Designing a nanobody against a Crossiella DUF3558 protein

The chemical problem at this site is a mixed surface: exposed aromatic rings lie among charged and hydroxyl-bearing side chains, on strands bordered by loops and helical turns. A binder has to cover the greasy parts without leaving polar groups short of partners. The target is a DUF3558 domain-containing protein from Crossiella, and the binder is a nanobody. Every structure and binding effect here is a computational prediction, with nothing measured.

Target sequence: MPDRRLLATALVLAFGLAGCGGGNAAPTTVATATSQATTSAAATKPARPRSLDLTSVVACELLSEQQRSALGVDQPPKPGHSTTFDADDCFFLNRAENTNFFLVPISKQGIERFAPGRVNGEVRQVSVSGYPGYEVWTEVAPGSQFCTVQVDVADGQVLRAHYAEGGRKQPLGREELCKRASRVAEAALVTLSRK

Starting nanobody: QVQLVESGGGLVQAGGSLRLSCAASGSTLSDSNVGWYRQAPGKERELVAAIYVSYGSTYYADSVKGRFTISRDNAKNTVYLQMNSLKPEDTAVYYCAAWHIDLAVAYWGQGTQVTVSS

Co-folded model of the target and the binder:
């Protein structure tokens, strides 16, 4: 069996344990969501620490050689283009570990494009170096799991990090892939903040 | 509408070879990761080989490493699976799937039967 079966088995066991927490289920989970939504986070968007302009960014320059090494990148960065976002991007590969990521400085679409209900996957609100964003967990086919982090860097602009693994013997799983997507975004934000 | 069509399956004796093709219409495979999957009777569908959008990075399941090769011809919008040194345990329906990393969707073919006789 692929190593991804071990992750699915662990999730099933954790689900069973969570299901045994009967005392937590006595009140409805709706009450928790209601308390978080009563003041209407929709009234105002959180302020960015500052706006970061992506329109002149070269995607493969978002990470210095030192940052790439710290993130485990062991192959030359490869420039590319996303037709979906109409944005030049950069591919980074850790061949030794069989992990990879893309950095996509999107200058033609804002964070609202990635809100819950607008993307395929499970969306969480996150903060990356003080910037609001969305983390999206996705599995579109067996063995195709990935996590993305979309950072709200300016009106109409998003810094996107896509992190994935490719057939590892021991799958990293959702928590680790999403943590790494955030680490990649943080590193790129350091570079962008020095401008 | 994206459609994937597999071809090249059939009956072959153990030790033989087959080349599967996955041709796409309605979208460009160069923007997608493509995987070959197989499903034997009574078993779960498993990823056999994949080719990724950048540098043509590939994955192979341990059971097929050194025997199977995945490749991409962007001019023909087609992905291939060359299967050499076939064994009876390779008998399955083979499916191609394309998953688009930016759209986060998967498209599946209808499958092609591969039967390896001993």
């Amino acid at each position: 069996m692929p190593d991804r079966r071990l992750l699915a088995t662990a999730l099933v066991l954790a689900f069973g344990l969570a299901g045994c927490g009967g005392g937590n289920a006595a009140p409805t989970t709706v009450a928790t969501a209601t308390s978080q939504a009563t003041t209407s986070a929709a009234a105002t968007k959180p302020a960015r620490p500052r706006s970061l302009d992506l329109t002149s960014v070269v995607a493969c320059e978002l990470l210095s050689e030192q940052q790439r090494s710290a993130l485990g990148v062991d192959q030359p960065p490869k420039p590319g283009h996303s037709t979906t976002f109409d944005a030049d991007d950069c591919f980074f590969l850790n061949r030794a570990e069989n992990t990879n990521f893309f950095l996509v400085p999107i200058s033609k679409q804002g964070i609202e494009r990635f809100a819950p209900g607008r993307v395929n996957g499970e969306v969480r609100q996150v903060s990356v170096s003080g910037y609001p964003g969305y983390e999206v967990w996705t599995e579109v086919a067996p063995g195709s799991q990935f996590c993305t982090v979309q950072v709200d860097v300016a009106d109409g602009q998003v810094l996107r990090a896509h992190y994935a693994e490719g057939g590892r013997k021991q799958p990293l799983g959702r928590e680790e892939l999403c943590k790494r997507a955030s680490r990649v975004a943080e590193a790129a934000l350091v570079t962008l903040s020095r401008k | 509408q994206v459609q994937l069509v597999e071809s090249g399956g059939g009956l072959v004796q153990a030790g033989g070879s087959l080349r599967l093709s996955c041709a796409a219409s309605g979208s460009t495979l160069s923007d997608s990761n493509v995987g070959w999957y197989r499903q034997a009777p009574g078993k779960e569908r498993e990823l056999v080989a994949a080719i990724y959008v950048s540098y043509g990075s590939t994955y192979y399941a341990d059971s097929v490493k050194g025997r199977f090769t995945i490749s991409r011809d962007n001019a023909k919008n087609t992905v291939y699976l060359q299967m050499n040194s076939l064994k009876p345990e390779d008998t399955a329906v083979y499916y191609c799937a394309a998953w688009h990393i930016d759209l986060a969707v998967a498209y599946w073919g209808q499958g092609t039967q591969v039967t390896v006789s001993s």

Numbering runs sequentially along each chain, without an antibody scheme. All mutations are in the nanobody, and each variant is built on and compared with the current lead, the best design so far.

Variant 1. Honestly, the mutant with serine 54 to arginine and tyrosine 55 to phenylalanine looks like an improvement in predicted binding. In CDR2, Ser54 touched only the target's Phe91; arginine also reaches Gly80 and Phe102 and forms a salt bridge with Asp89. Phe55 keeps the tyrosine's packing against target Lys78 and Phe91. The added reach and charge pairing may explain the gain, though neither mutation is tested alone. Both carry forward.

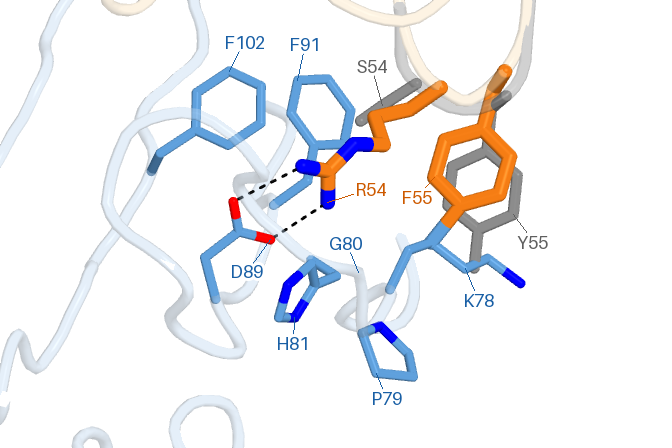
Serine 54 to arginine and tyrosine 55 to phenylalanine near target Lys78, Asp89, Phe91 and Phe102, with old side chains gray, new ones orange and target residues blue. Throughout, dashed lines are the polar contacts of just the one model drawn; a bond that most other predictions lack is treated as absent in the text.

Variant 2. It is through aspartate 102 to asparagine that the binder is modified, and its predicted affinity falls sharply. This CDR3 aspartate hydrogen-bonds to target Ser82, rests against Thr84 and Phe85, and pairs with Arg160. Asparagine has a similar shape but no charge, suggesting that the carboxylate matters. The variant cannot be placed reliably, so its contacts are unknown.

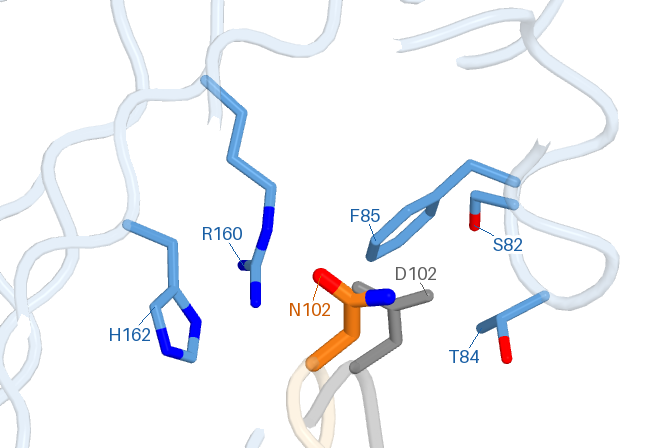
Aspartate 102 to asparagine, laid onto the earlier pose beside target Ser82, Thr84, Phe85 and Arg160.

Variant 3. Here's my read on tyrosine 59 to arginine with isoleucine 101 to leucine: probably a loss in predicted affinity. Arg59 stays against target Gly167 and adds a hydrogen bond to the Gly143 backbone. In CDR3, Leu101 trades the isoleucine's contact with target Phe102 for Phe146 and His162, losing a backbone hydrogen bond to Arg160. The binder's Asp62 also loses its salt bridge to target Lys169. Either mutation could be responsible.

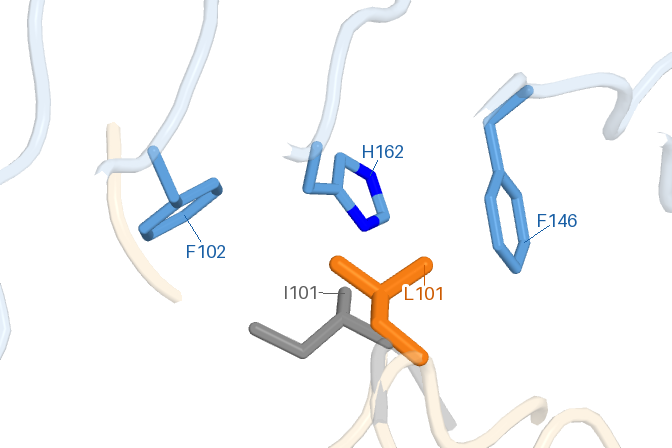
Isoleucine 101 to leucine among target Phe102, Phe146 and His162.

Variant 4. The mutant with aspartate 102 to threonine and valine 105 to isoleucine looks like a step backward in the model. Thr102 still lies against target Thr84 and Phe85 but gives up the polar links to Ser82 and Arg160. Position 105 only grazes target Asn120 and Val140 either way, so I suspect the missing carboxylate.

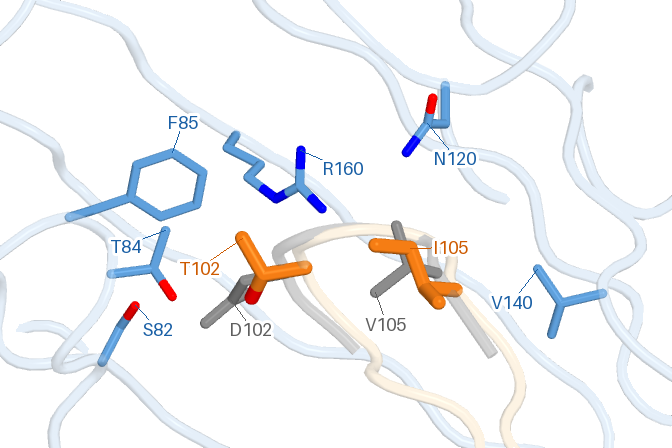
Aspartate 102 to threonine and valine 105 to isoleucine, with target Ser82, Thr84, Asn120, Val140 and Arg160.

Variant 5. With serine 32 to tyrosine, phenylalanine 55 to tyrosine and alanine 104 to glutamine, predicted affinity rises. Position 32 in CDR1 has no lasting target contact before or after. Tyr55 adds packing against target Gly80 and Phe102 and hydrogen bonds to Asp89 and Lys78. Gln104 keeps the alanine's contact with target Phe146 and swaps a backbone bond to Asn120 for hydrogen bonds to Thr138 and Thr148. The pose also shifts, bringing the binder's Tyr52 against target Phe91 and Asn100, so the credit cannot be divided. This becomes the current lead.

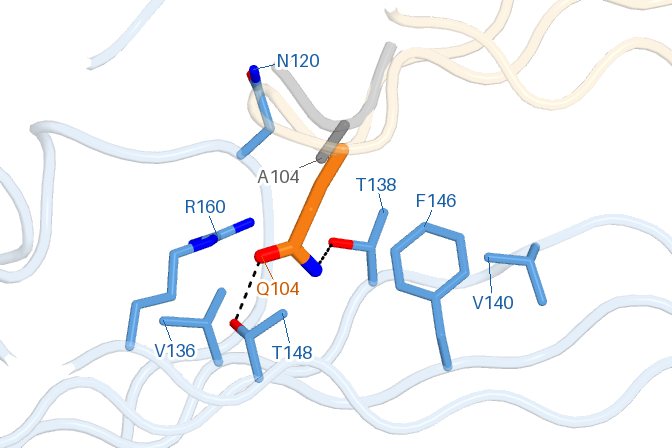
Alanine 104 to glutamine near target Asn120, Thr138, Phe146 and Thr148.

Variant 6. My read on glutamine 104 to threonine: probably weaker modelled binding. Threonine hydrogen-bonds to target Asn120 and touches Thr138 but no longer reaches Phe146 or Thr148. The binder's Ile101 also loses its backbone bond to target Arg160. A branch so close to the backbone may disturb CDR3.

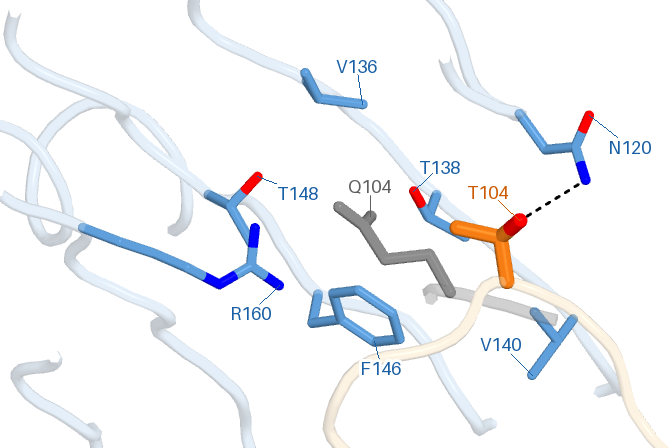
Glutamine 104 to threonine beside target Asn120, Thr138, Phe146 and Thr148.

Variant 7. Honestly, aspartate 31 to serine with tyrosine 52 to leucine looks like a predicted setback. In CDR1, Ser31 loses the aspartate's hydrogen bond to target Thr83. In CDR2, Tyr52 covered target Phe91, Asn100 and Phe102 and hydrogen-bonded to Asn100; leucine keeps only Phe91. The binder's Tyr55 sheds contacts too. Both mutations remove interactions, and either may contribute.

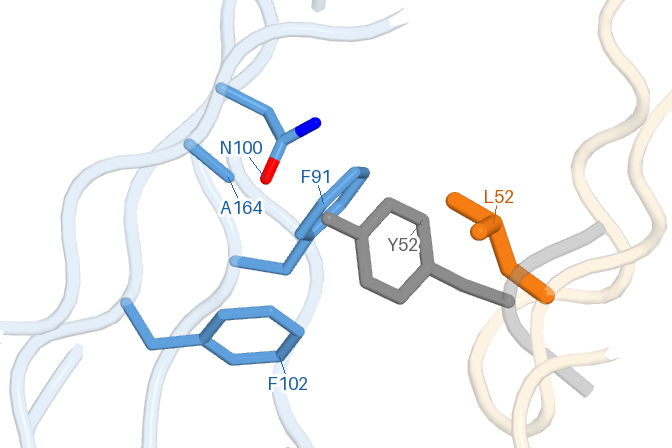
Tyrosine 52 to leucine against target Phe91, Asn100 and Phe102.

Variant 8. The binder is modified through tyrosine 55 to serine, and its computed affinity holds steady. Of the tyrosine's many target contacts, serine retains only Phe91. The pose shifts, however, letting the binder's Tyr37 bond to the target's Pro142 backbone and its Tyr52 to Ser144, which may compensate. The current lead keeps Tyr55.

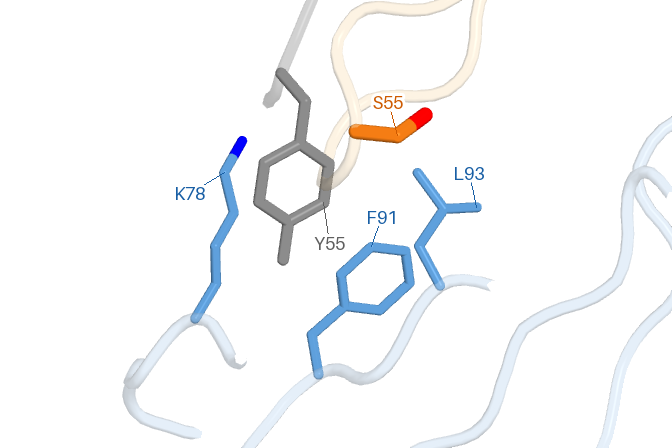
Tyrosine 55 to serine, with the old binder laid onto the new pose near target Lys78, Phe91 and Leu93.

Variant 9. Here's my read on glutamine 104 to glycine: probably no real difference in predicted affinity. The hydrogen bonds to target Thr138 and Thr148 disappear, as does the packing against Phe146. Evidently those contacts are dispensable, which suggests that threonine's problem was its shape more than its short reach. Gln104 stays.

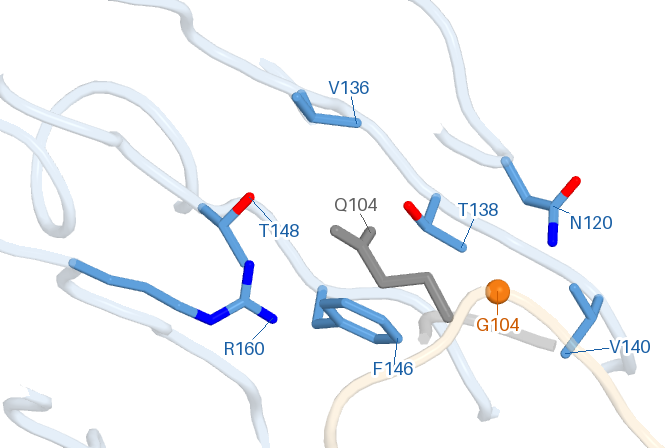
Glutamine 104 to glycine near target Asn120, Thr138, Val140 and Thr148.

Variant 10. The tryptophan 99 to valine mutant looks like an improvement in the predictions. This CDR3 tryptophan touched target Val140; the smaller valine touches both Val140 and Phe146. Framework Tyr37 also regains its packing and backbone hydrogen bond with target Pro142. Removing bulk may let this hydrophobic loop settle against the nanobody. Val99 carries forward.

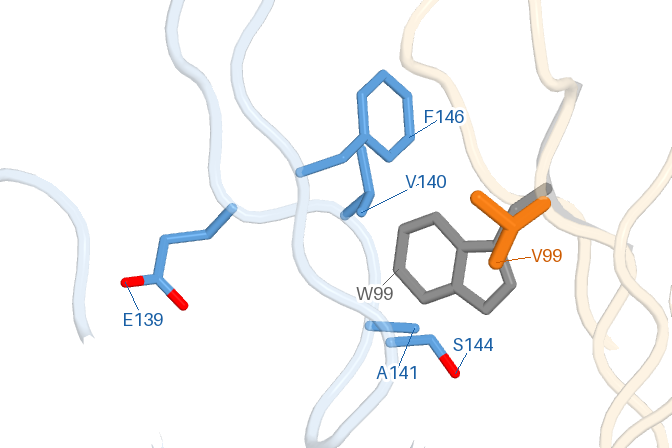
Tryptophan 99 to valine beside target Val140, Ser144 and Phe146.

Variant 11. With tyrosine 52 to leucine, tyrosine 55 to phenylalanine and isoleucine 101 to valine, predicted affinity falls. Leu52 leaves the target's Phe91 and Phe102 and merely brushes Asn100. Phe55 loses its hydrogen bonds and lies against target Pro76, Lys78 and Phe91, while Val101 preserves the isoleucine's contacts. Since position 55 tolerated serine, and Leu52 has now accompanied a loss twice, position 52 is my main suspect.

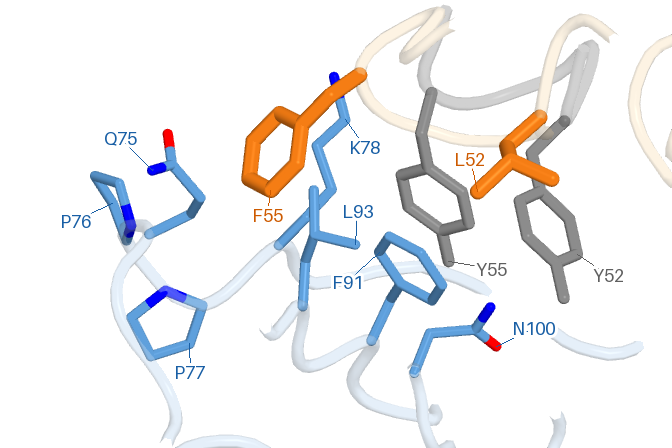
Tyrosine 55 to phenylalanine and tyrosine 52 to leucine near target Pro76, Lys78, Phe91 and Asn100.

Variant 12. My read on asparagine 33 to tryptophan, serine 57 to phenylalanine and aspartate 102 to lysine: probably a large loss in computed affinity. Trp33 settles against target Ser144, and Phe57 adds Leu93 to the serine's Phe91 contact. Lys102 finds a salt bridge with target Asp89 but abandons the hydrogen bonds to Ser82 and Thr84. A positive charge near target Arg160 is a plausible cause, though the new rings may also crowd the binder's Tyr52, which loses packing.

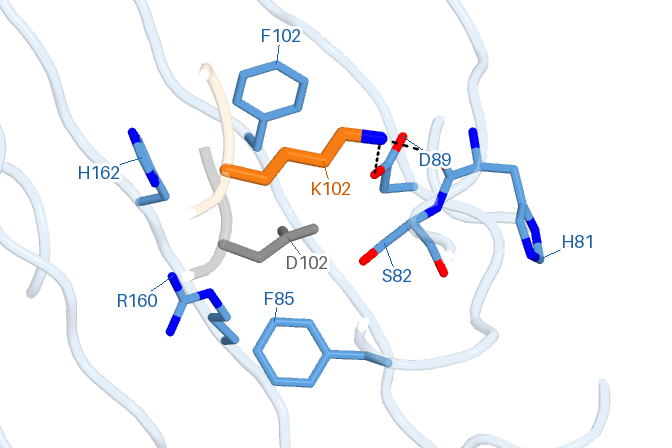
Aspartate 102 to lysine among target Ser82, Phe85, Asp89 and Arg160.

Variant 13. Honestly, the glutamine 104 to serine mutant looks like a wash for predicted binding. Serine keeps the backbone bond to target Asn120 and contact with Phe146, touching Thr138 but losing Val136 and Thr148. Like glycine, it suggests that a small, unbranched residue is enough here. The current lead is unchanged.

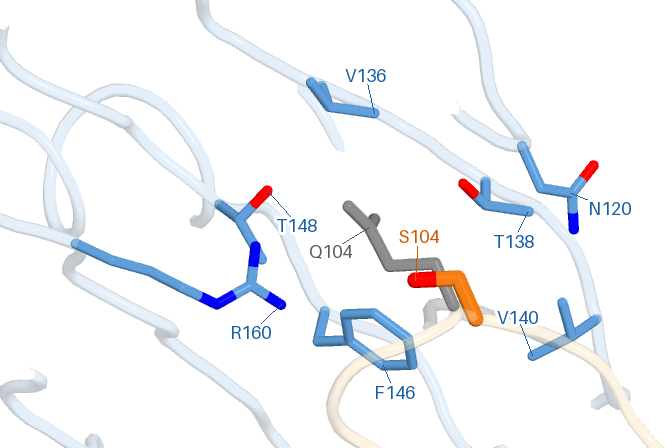
Glutamine 104 to serine near target Asn120, Val136, Phe146 and Thr148.

Variant 14. Through tyrosine 59 to glutamate, the binder changes while its predicted affinity holds steady. The CDR2 tyrosine lay along target Gly166 and Gly167, bonding to the latter's backbone. Glutamate keeps Gly166 and hydrogen-bonds to Asn100 instead, apparently an even trade. Tyr59 remains.

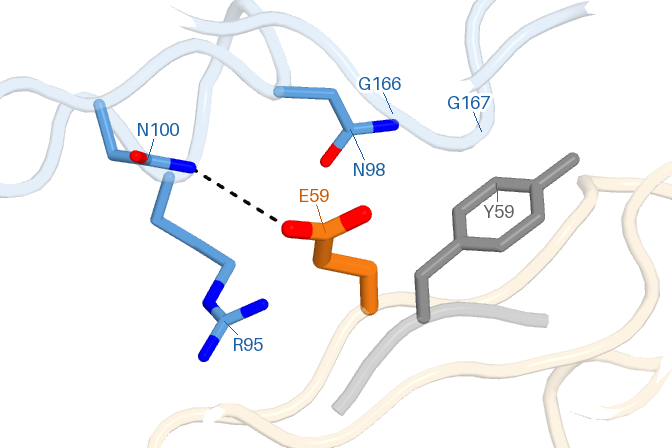
Tyrosine 59 to glutamate beside target Asn100, Gly166 and Gly167.

Variant 15. Here's my read on histidine 100 to leucine: probably a drop in predicted affinity. The histidine only skims target Thr84 and Phe146, and leucine makes no lasting contact. Nearby, however, the binder's Ile101 loses its backbone bond to target His162, and its Asp102 ends up near the like-charged target Asp89. His100 may therefore help hold CDR3 in shape.

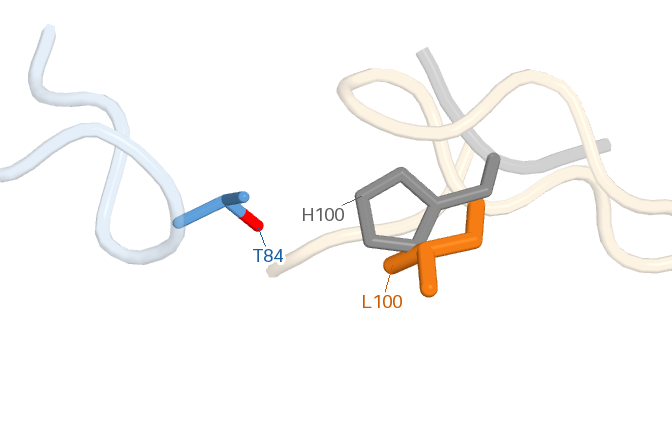
Histidine 100 to leucine near target Thr84.

Variant 16. The serine 30 to leucine mutant looks like a step forward in modelled binding. Neither residue makes steady contact with the target from this CDR1 position. Elsewhere, the binder's Arg54 exchanges its salt bridge to target Asp89 for a hydrogen bond to Thr83, and its Tyr55 bonds to the target's His81 backbone. The contacts offer no clear explanation, so the effect may be indirect. Leu30 is kept.

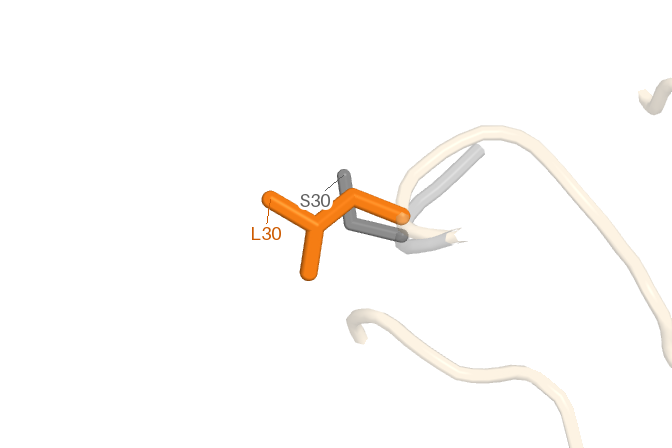
Serine 30 to leucine, with no target residue close enough to be drawn.

That last variant is the best overall, predicted to bind far better than the start, with a confidently modelled interface. It carries Leu30, Tyr32, Arg54, Val99 and Gln104, with position 55 back to tyrosine.

Final nanobody: QVQLVESGGGLVQAGGSLRLSCAASGSTLLDYNVGWYRQAPGKERELVAAIYVRYGSTYYADSVKGRFTISRDNAKNTVYLQMNSLKPEDTAVYYCAAVHIDLQVAYWGQGTQVTVSS

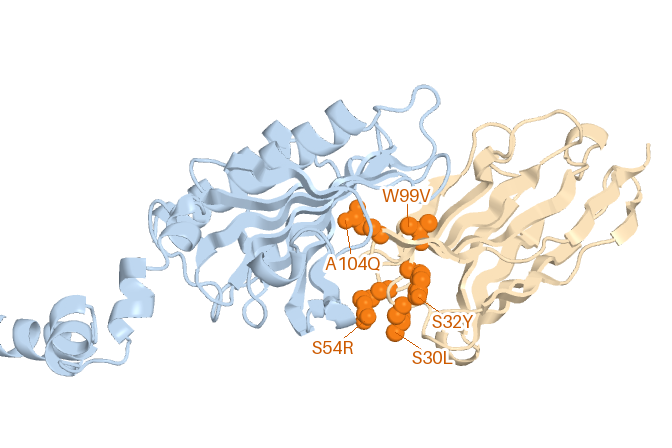
The final complex, with the target pale blue, the binder pale orange and side chains that differ from the start as orange spheres.

So what does this target want? The predictions most clearly favor aspartate at binder position 102, facing target Ser82, Thr84 and Arg160, although the final model shows hydrogen bonds there without the original salt bridge. Beside it, they favor Ile101 against target Phe102 and His162, His100 as a likely loop support, and a compact hydrophobe at 99 against target Val140 and Phe146. In CDR2, Tyr52 covering the target's aromatic face and Arg54 reaching polar partners look useful, though neither was isolated. Binder positions 55, 59 and 104 are more forgiving than their contacts imply, and Leu30 is favored for unclear reasons. The predictions argue against a neutral or positive residue at 102, tryptophan at 99, threonine at 104, and leucine at 100 or, less certainly, 52.